Scientist: The target is a bacterial nucleotidyltransferase family protein: MTPINLGIPAEKIADFCRRWKIERLAIFGSAAKGELRPASDIDLLVTFSQDADWTMFDHFTMEEELSGLFGRDVDLISLRAVEENPNPISRREILNSARQIYAA

The starting minibinder is: MEELAGFFRSLERNARRGPEALRRFLGRLRRQIRDPELRNLLYSLADSGKSPEEIIRILRRYFRENAEHVRRAFERYD

Colleague: All structures and binding outcomes here are predicted rather than measured.

Scientist: The first trial swaps the binder's Ile33 to Trp and Arg34 to Gln, both in a loop. What happens?

Colleague: Their original contacts are unknown, since the starting binder has no reliable placement on the target. The variant scores below the start and remains unplaced.

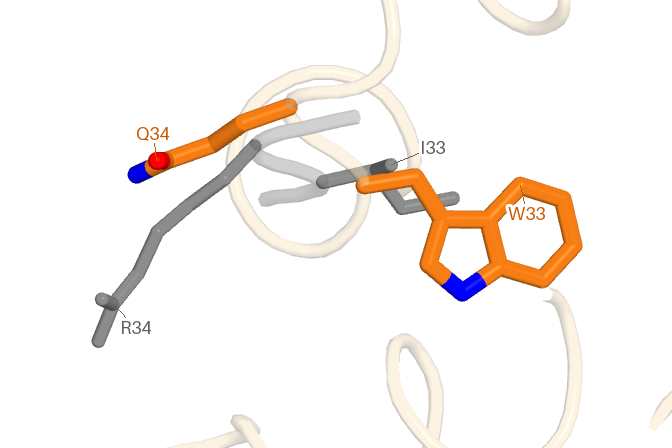
Ile33 to Trp and Arg34 to Gln, with the old binder overlaid on the new pose, old side chains gray, new ones orange, and no target residue (otherwise blue) near enough to draw. Each close-up shows one of several predicted models, with close polar atoms joined by dashes; the description keeps to bonds found in a majority of the models.

Scientist: What about Phe74 to Asn with Glu75 to Lys, in helix 4?

Colleague: Neither has a known partner. Computed binding goes down, and the pose is too uncertain to say why.

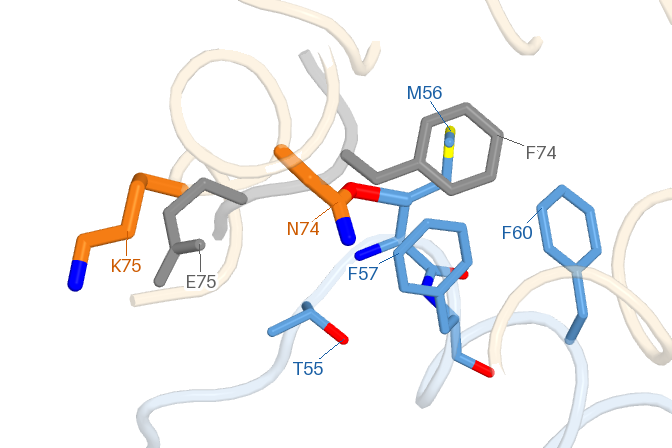
Phe74 to Asn and Glu75 to Lys, beside target Thr55, Met56, Phe57 and Phe60.

Scientist: And the loop swaps Glu3 to Trp and Tyr77 to Val?

Colleague: Again there are no dependable starting contacts. The pair is predicted to bind worse, with its placement unresolved.

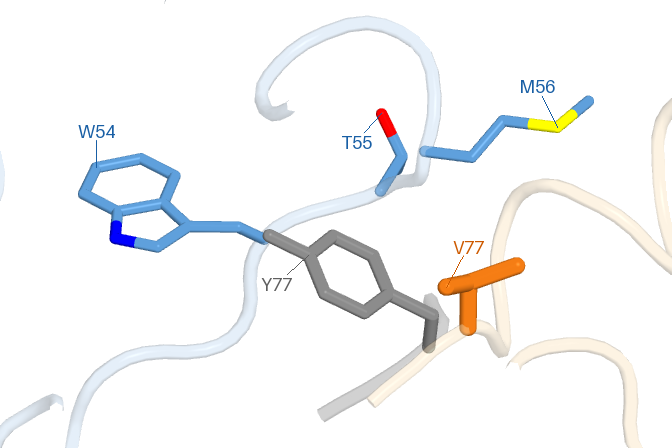
Tyr77 to Val, with the old binder overlaid, near target Trp54, Thr55 and Met56.

Scientist: Suppose Tyr77 goes to Ser, along with Arg9 to Thr in helix 1?

Colleague: What they touch is likewise uncertain. This scores below the start and offers no trustworthy pose, so the start remains the current lead.

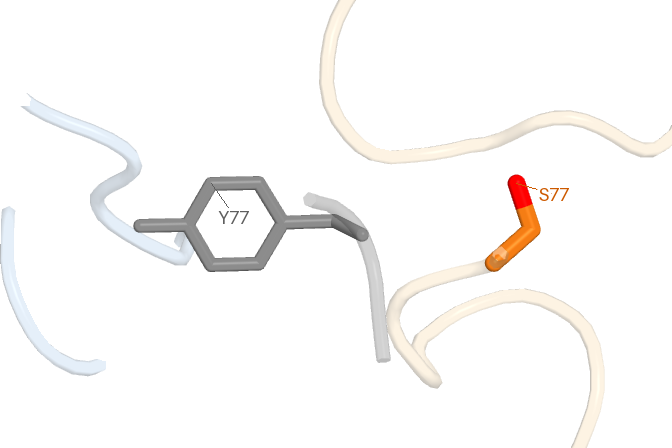
Tyr77 to Ser, with the old binder overlaid and no target residue within drawing range.

Scientist: What does Asn14 to Arg do in helix 1?

Colleague: Asn14 has no assignable contacts. Computed binding goes up sharply, making this the current lead. The binder now has a defined pose, where Arg14 lies against target Asp73, forms salt bridges with Asp73 and Asp75, and hydrogen-bonds to the Val74 backbone. A long, positive side chain probably anchors it to this acidic patch as short, neutral Asn cannot.

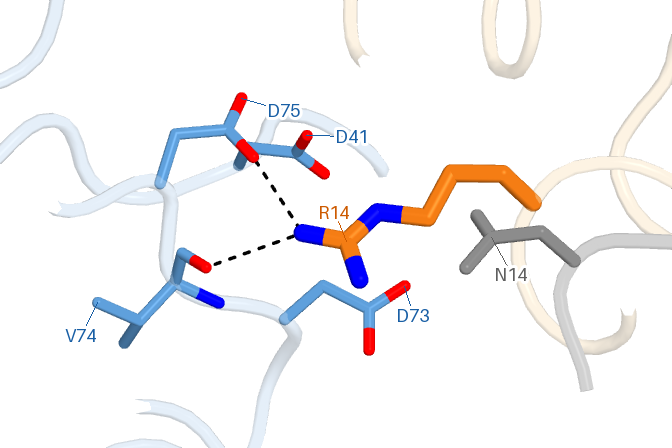
Asn14 to Arg, with target Asp41, Asp73, Val74 and Asp75.

Scientist: Keeping Arg14, what about Arg9 to His with Tyr77 to Phe?

Colleague: Arg9 pairs with target Glu64. Tyr77 nestles among target Phe48, Trp54, Thr55, Met56 and His59, hydrogen-bonding to His59 and, through its backbone, to Arg80. The variant scores far below the current lead, and the pose becomes unreliable. His is mostly uncharged and Phe lacks the hydroxyl, so either swap could cost an important polar contact.

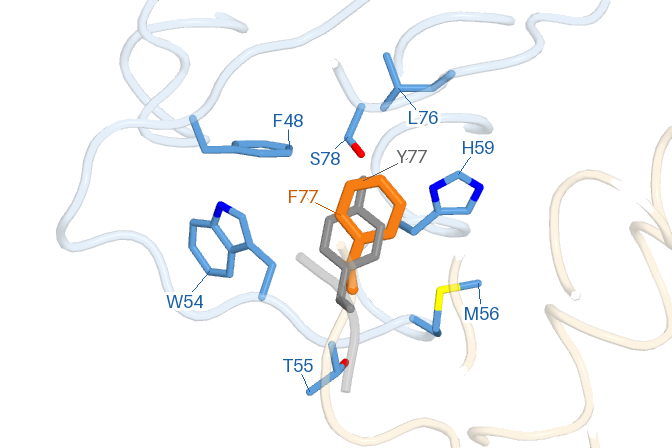
Tyr77 to Phe, among target Phe48, Trp54, Thr55, Met56 and His59.

Scientist: How does Leu29 to Val fare in helix 2?

Colleague: Leu29 rests on target Phe60. Computed binding goes down. Val still touches that ring, and binder Phe25 joins it, but binder Gln32 and Asp78 lose hydrogen bonds to target Ser78. The shorter, beta-branched residue may shift how the helix sits.

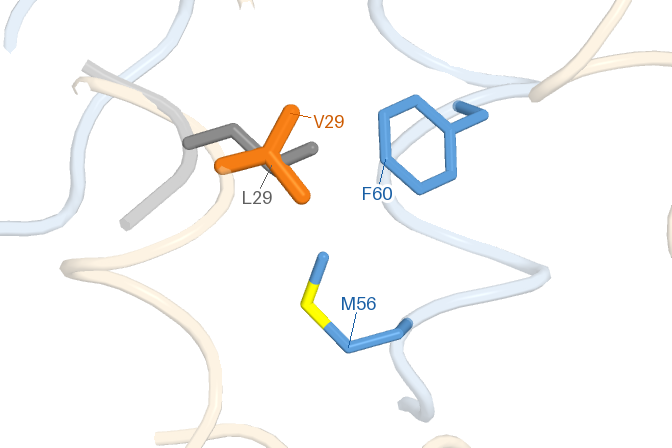
Leu29 to Val, near target Met56 and Phe60.

Scientist: And Phe7 to Tyr, in helix 1?

Colleague: Phe7 also leans on target Phe60. The Tyr version is predicted to bind far worse and cannot be placed reliably. Perhaps this hydrophobic spot has no room or partner for a hydroxyl.

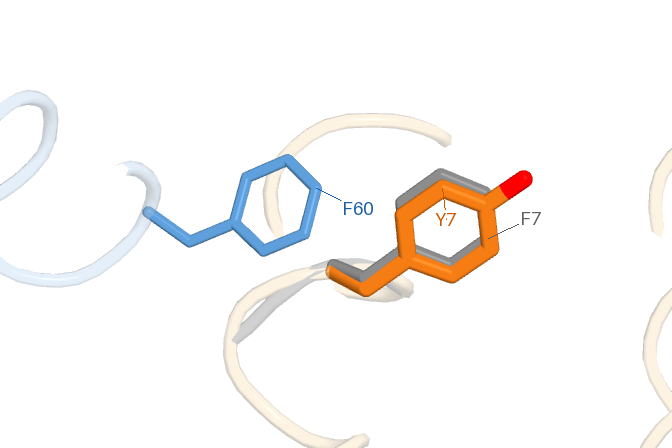
Phe7 to Tyr, beside target Phe60.

Scientist: What comes of Gln32 to Lys, in helix 2?

Colleague: Gln32 touches target Met56 and His59 and hydrogen-bonds to Ser78, while its backbone bonds to Arg80. Computed binding drops steeply. Lys trades the Ser78 bonds for bonds to target His59 and the Leu76 backbone, plus salt bridges with Glu63 and Asp75. Meanwhile binder Arg14 loses its Asp75 bridge, so the added charge may compete with an existing anchor.

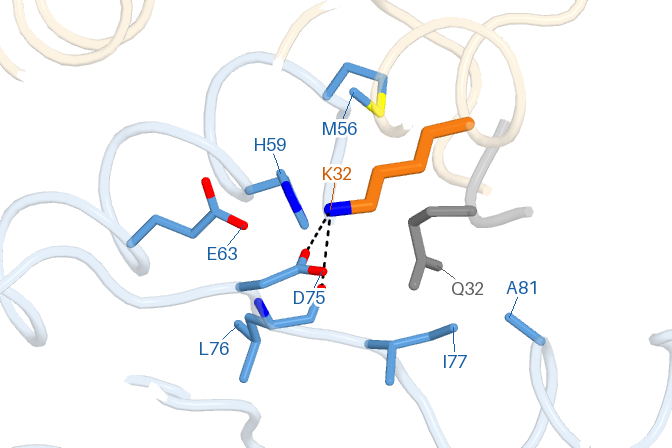
Gln32 to Lys, with target Met56, His59, Glu63, Asp75 and Leu76.

Scientist: What about Glu3 to Trp on its own?

Colleague: Glu3 lies against target Phe57. The swap scores below the current lead. Trp meets the same ring, but binder Leu4 loses contact with it, suggesting that the bulk displaces a useful neighbor.

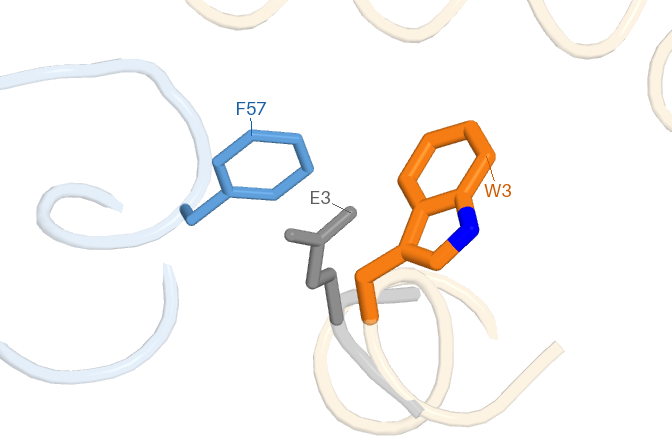
Glu3 to Trp, beside target Phe57.

Scientist: And Arg31 to Ile, in helix 2?

Colleague: Arg31 sits against target Ile77. This variant is predicted to bind better and becomes the current lead. Ile31 contacts target Ala81 and Asn85 instead. Arg had no salt bridge here, so a compact hydrophobic group plausibly fits better.

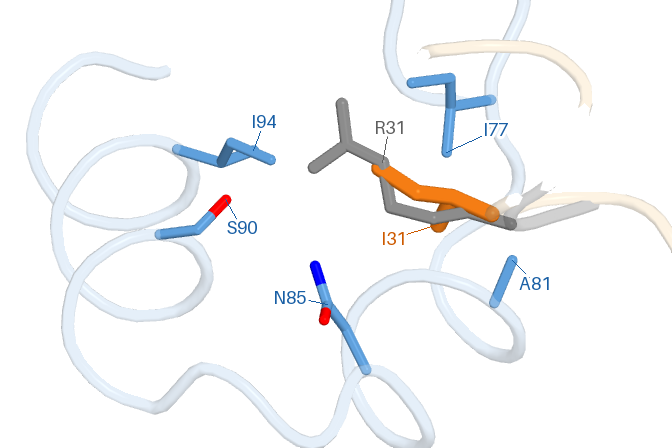
Arg31 to Ile, near target Ile77, Ala81 and Asn85.

Scientist: The next trial combines Leu4 to Phe, in the opening loop, with Arg28 to Lys, in helix 2. How does it compare?

Colleague: Leu4 touches target Phe57, while Arg28 bridges to target Asp43 and lies along Asp75 and Ile77. Computed binding goes up, and both swaps carry forward. Lys28 keeps those contacts and adds a salt bridge to Asp75. Phe4 stays on Phe57, where binder Arg71 takes over from Glu3. The gain could reflect aromatic packing, charge pairing or both.

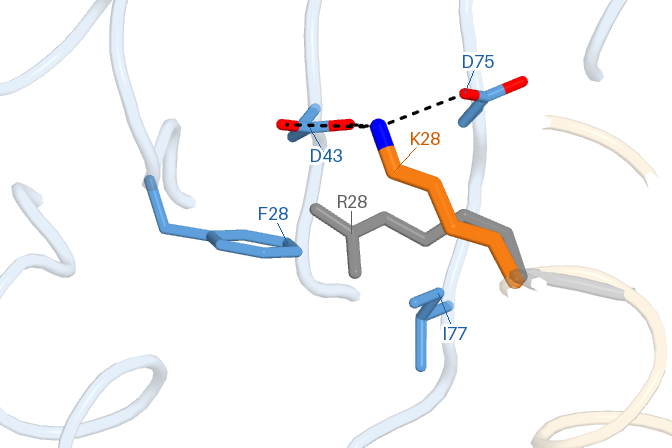
Arg28 to Lys, with target Phe28, Asp43, Asp75 and Ile77.

Scientist: Then Phe4 to Met, with Arg13 to Tyr in helix 1?

Colleague: Phe4 meets target Phe57, and Arg13 pairs with target Glu64 and Asp73. The combination scores below the current lead. Met still reaches Phe57, but Tyr only grazes Asp73. The lost salt bridges or the lost ring at position 4 could be responsible.

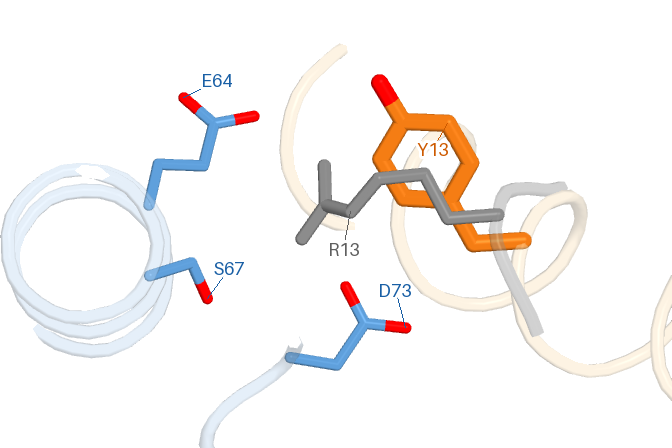
Arg13 to Tyr, near target Glu64, Ser67 and Asp73.

Scientist: What happens with Phe74 to Tyr?

Colleague: Phe74 fits against target Met56, Phe57 and Phe60, with a backbone-to-backbone hydrogen bond to Met56. Computed binding falls a long way. Tyr keeps that bond but loses Phe57, and binder Ile31, Ile33 and Arg71 also shed contacts. The hydroxyl probably disturbs a snug nonpolar fit.

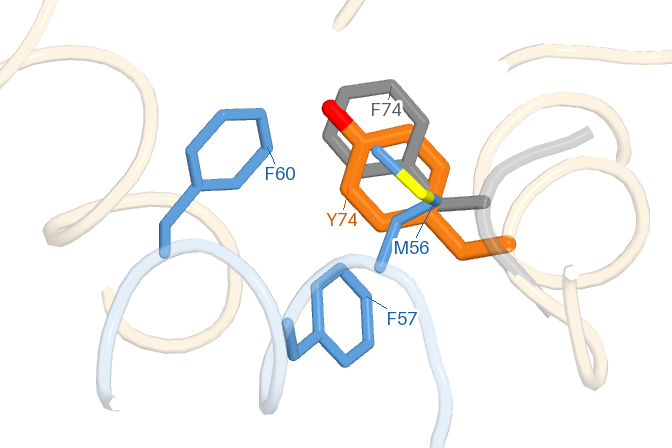
Phe74 to Tyr, among target Met56, Phe57 and Phe60.

Scientist: How about Phe25 to Arg in helix 2, with Asp78 to Gln at the binder's tail?

Colleague: Phe25 only brushes target Phe60, Glu63 and Asp75. Asp78 touches target Phe48, hydrogen-bonds to Ser78 and pairs with Arg80. The variant scores above the current lead and replaces it. Arg25 forms salt bridges with Glu63 and Asp75, while Gln78 exchanges the old contacts for a hydrogen bond to the target's Ala52 backbone. Putting a positive charge beside those acids seems helpful, though neither swap is tested alone.

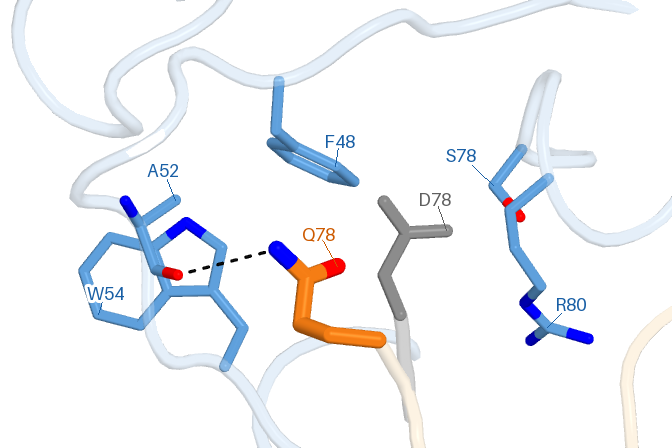
Asp78 to Gln, with target Phe48, Ala52, Trp54, Ser78 and Arg80.

Scientist: And Arg13 to Met?

Colleague: In the current lead, Arg13 bridges to target Asp73. Predicted binding is about the same, so Arg stays. Met hardly reaches Asp73, and binder Gln32, Arg34 and Tyr77 lose contacts with target Arg80. The bridge appears dispensable, perhaps because nearby arginines still hold the acidic patch.

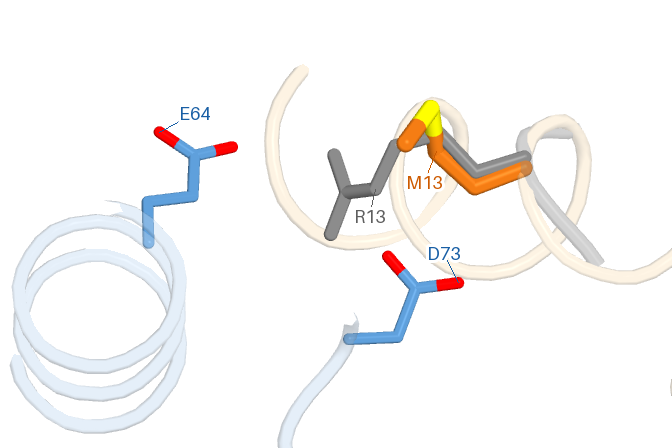
Arg13 to Met, near target Glu64 and Asp73.

Scientist: What does Arg71 to Met do in helix 4?

Colleague: Arg71 rests on target Phe57. The swap scores about level with the current lead and is not kept. Met makes the same contact, which apparently needs no positive charge.

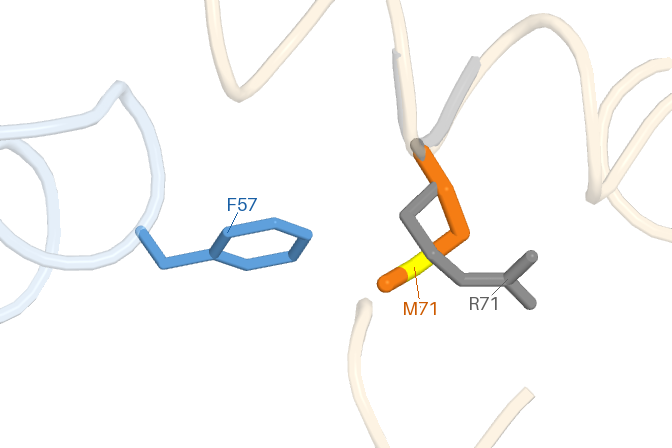
Arg71 to Met, beside target Phe57.

Scientist: And Arg71 to Glu?

Colleague: Starting from that same contact with target Phe57, computed binding is essentially unchanged, and Arg remains. Glu only skims the ring, suggesting that this contact contributes little.

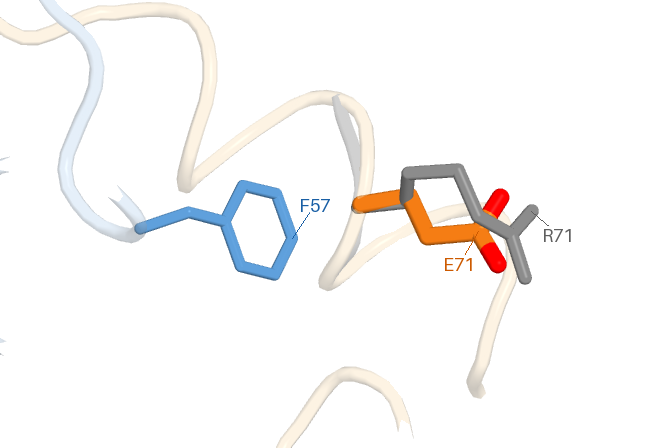
Arg71 to Glu, beside target Phe57.

Scientist: Which design is best overall?

Colleague: It carries Leu4 to Phe, Asn14 to Arg, Phe25 to Arg, Arg28 to Lys, Arg31 to Ile and Asp78 to Gln. It has a confidently modelled interface and is predicted to bind far better than the start.

Its sequence is: MEEFAGFFRSLERRARRGPEALRRRLGKLRIQIRDPELRNLLYSLADSGKSPEEIIRILRRYFRENAEHVRRAFERYQ

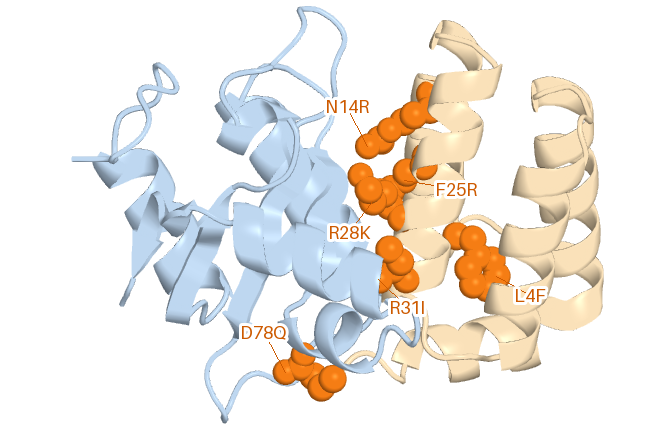
The whole final complex, with the target pale blue, the binder pale orange and side chains that differ from the start as orange spheres.

Scientist: So what does this target want from a binder?

Colleague: The predictions favor long, positive side chains facing target Asp41, Asp43, Glu63, Asp73 and Asp75. Binder Arg14 is the clearest case, while the support for Arg25 and Lys28 comes from paired swaps.

They also favor nonpolar cover over target Met56, Phe57 and Phe60, supplied by binder Phe4, Phe7, Leu29 and Phe74, and a compact hydrophobic residue at position 31 by target Ala81. Binder Gln32 and Tyr77 combine packing with hydrogen bonds around target His59, Ser78 and Arg80, although Tyr77 is never changed alone. Binder position 71 tolerates Met or Glu, and position 13 tolerates Met.

The changes to avoid in the binder are hydroxyls on Phe7 or Phe74, a shorter branched residue at 29, bulky Trp at 3, and Lys at 32, where computed binding falls despite new salt bridges.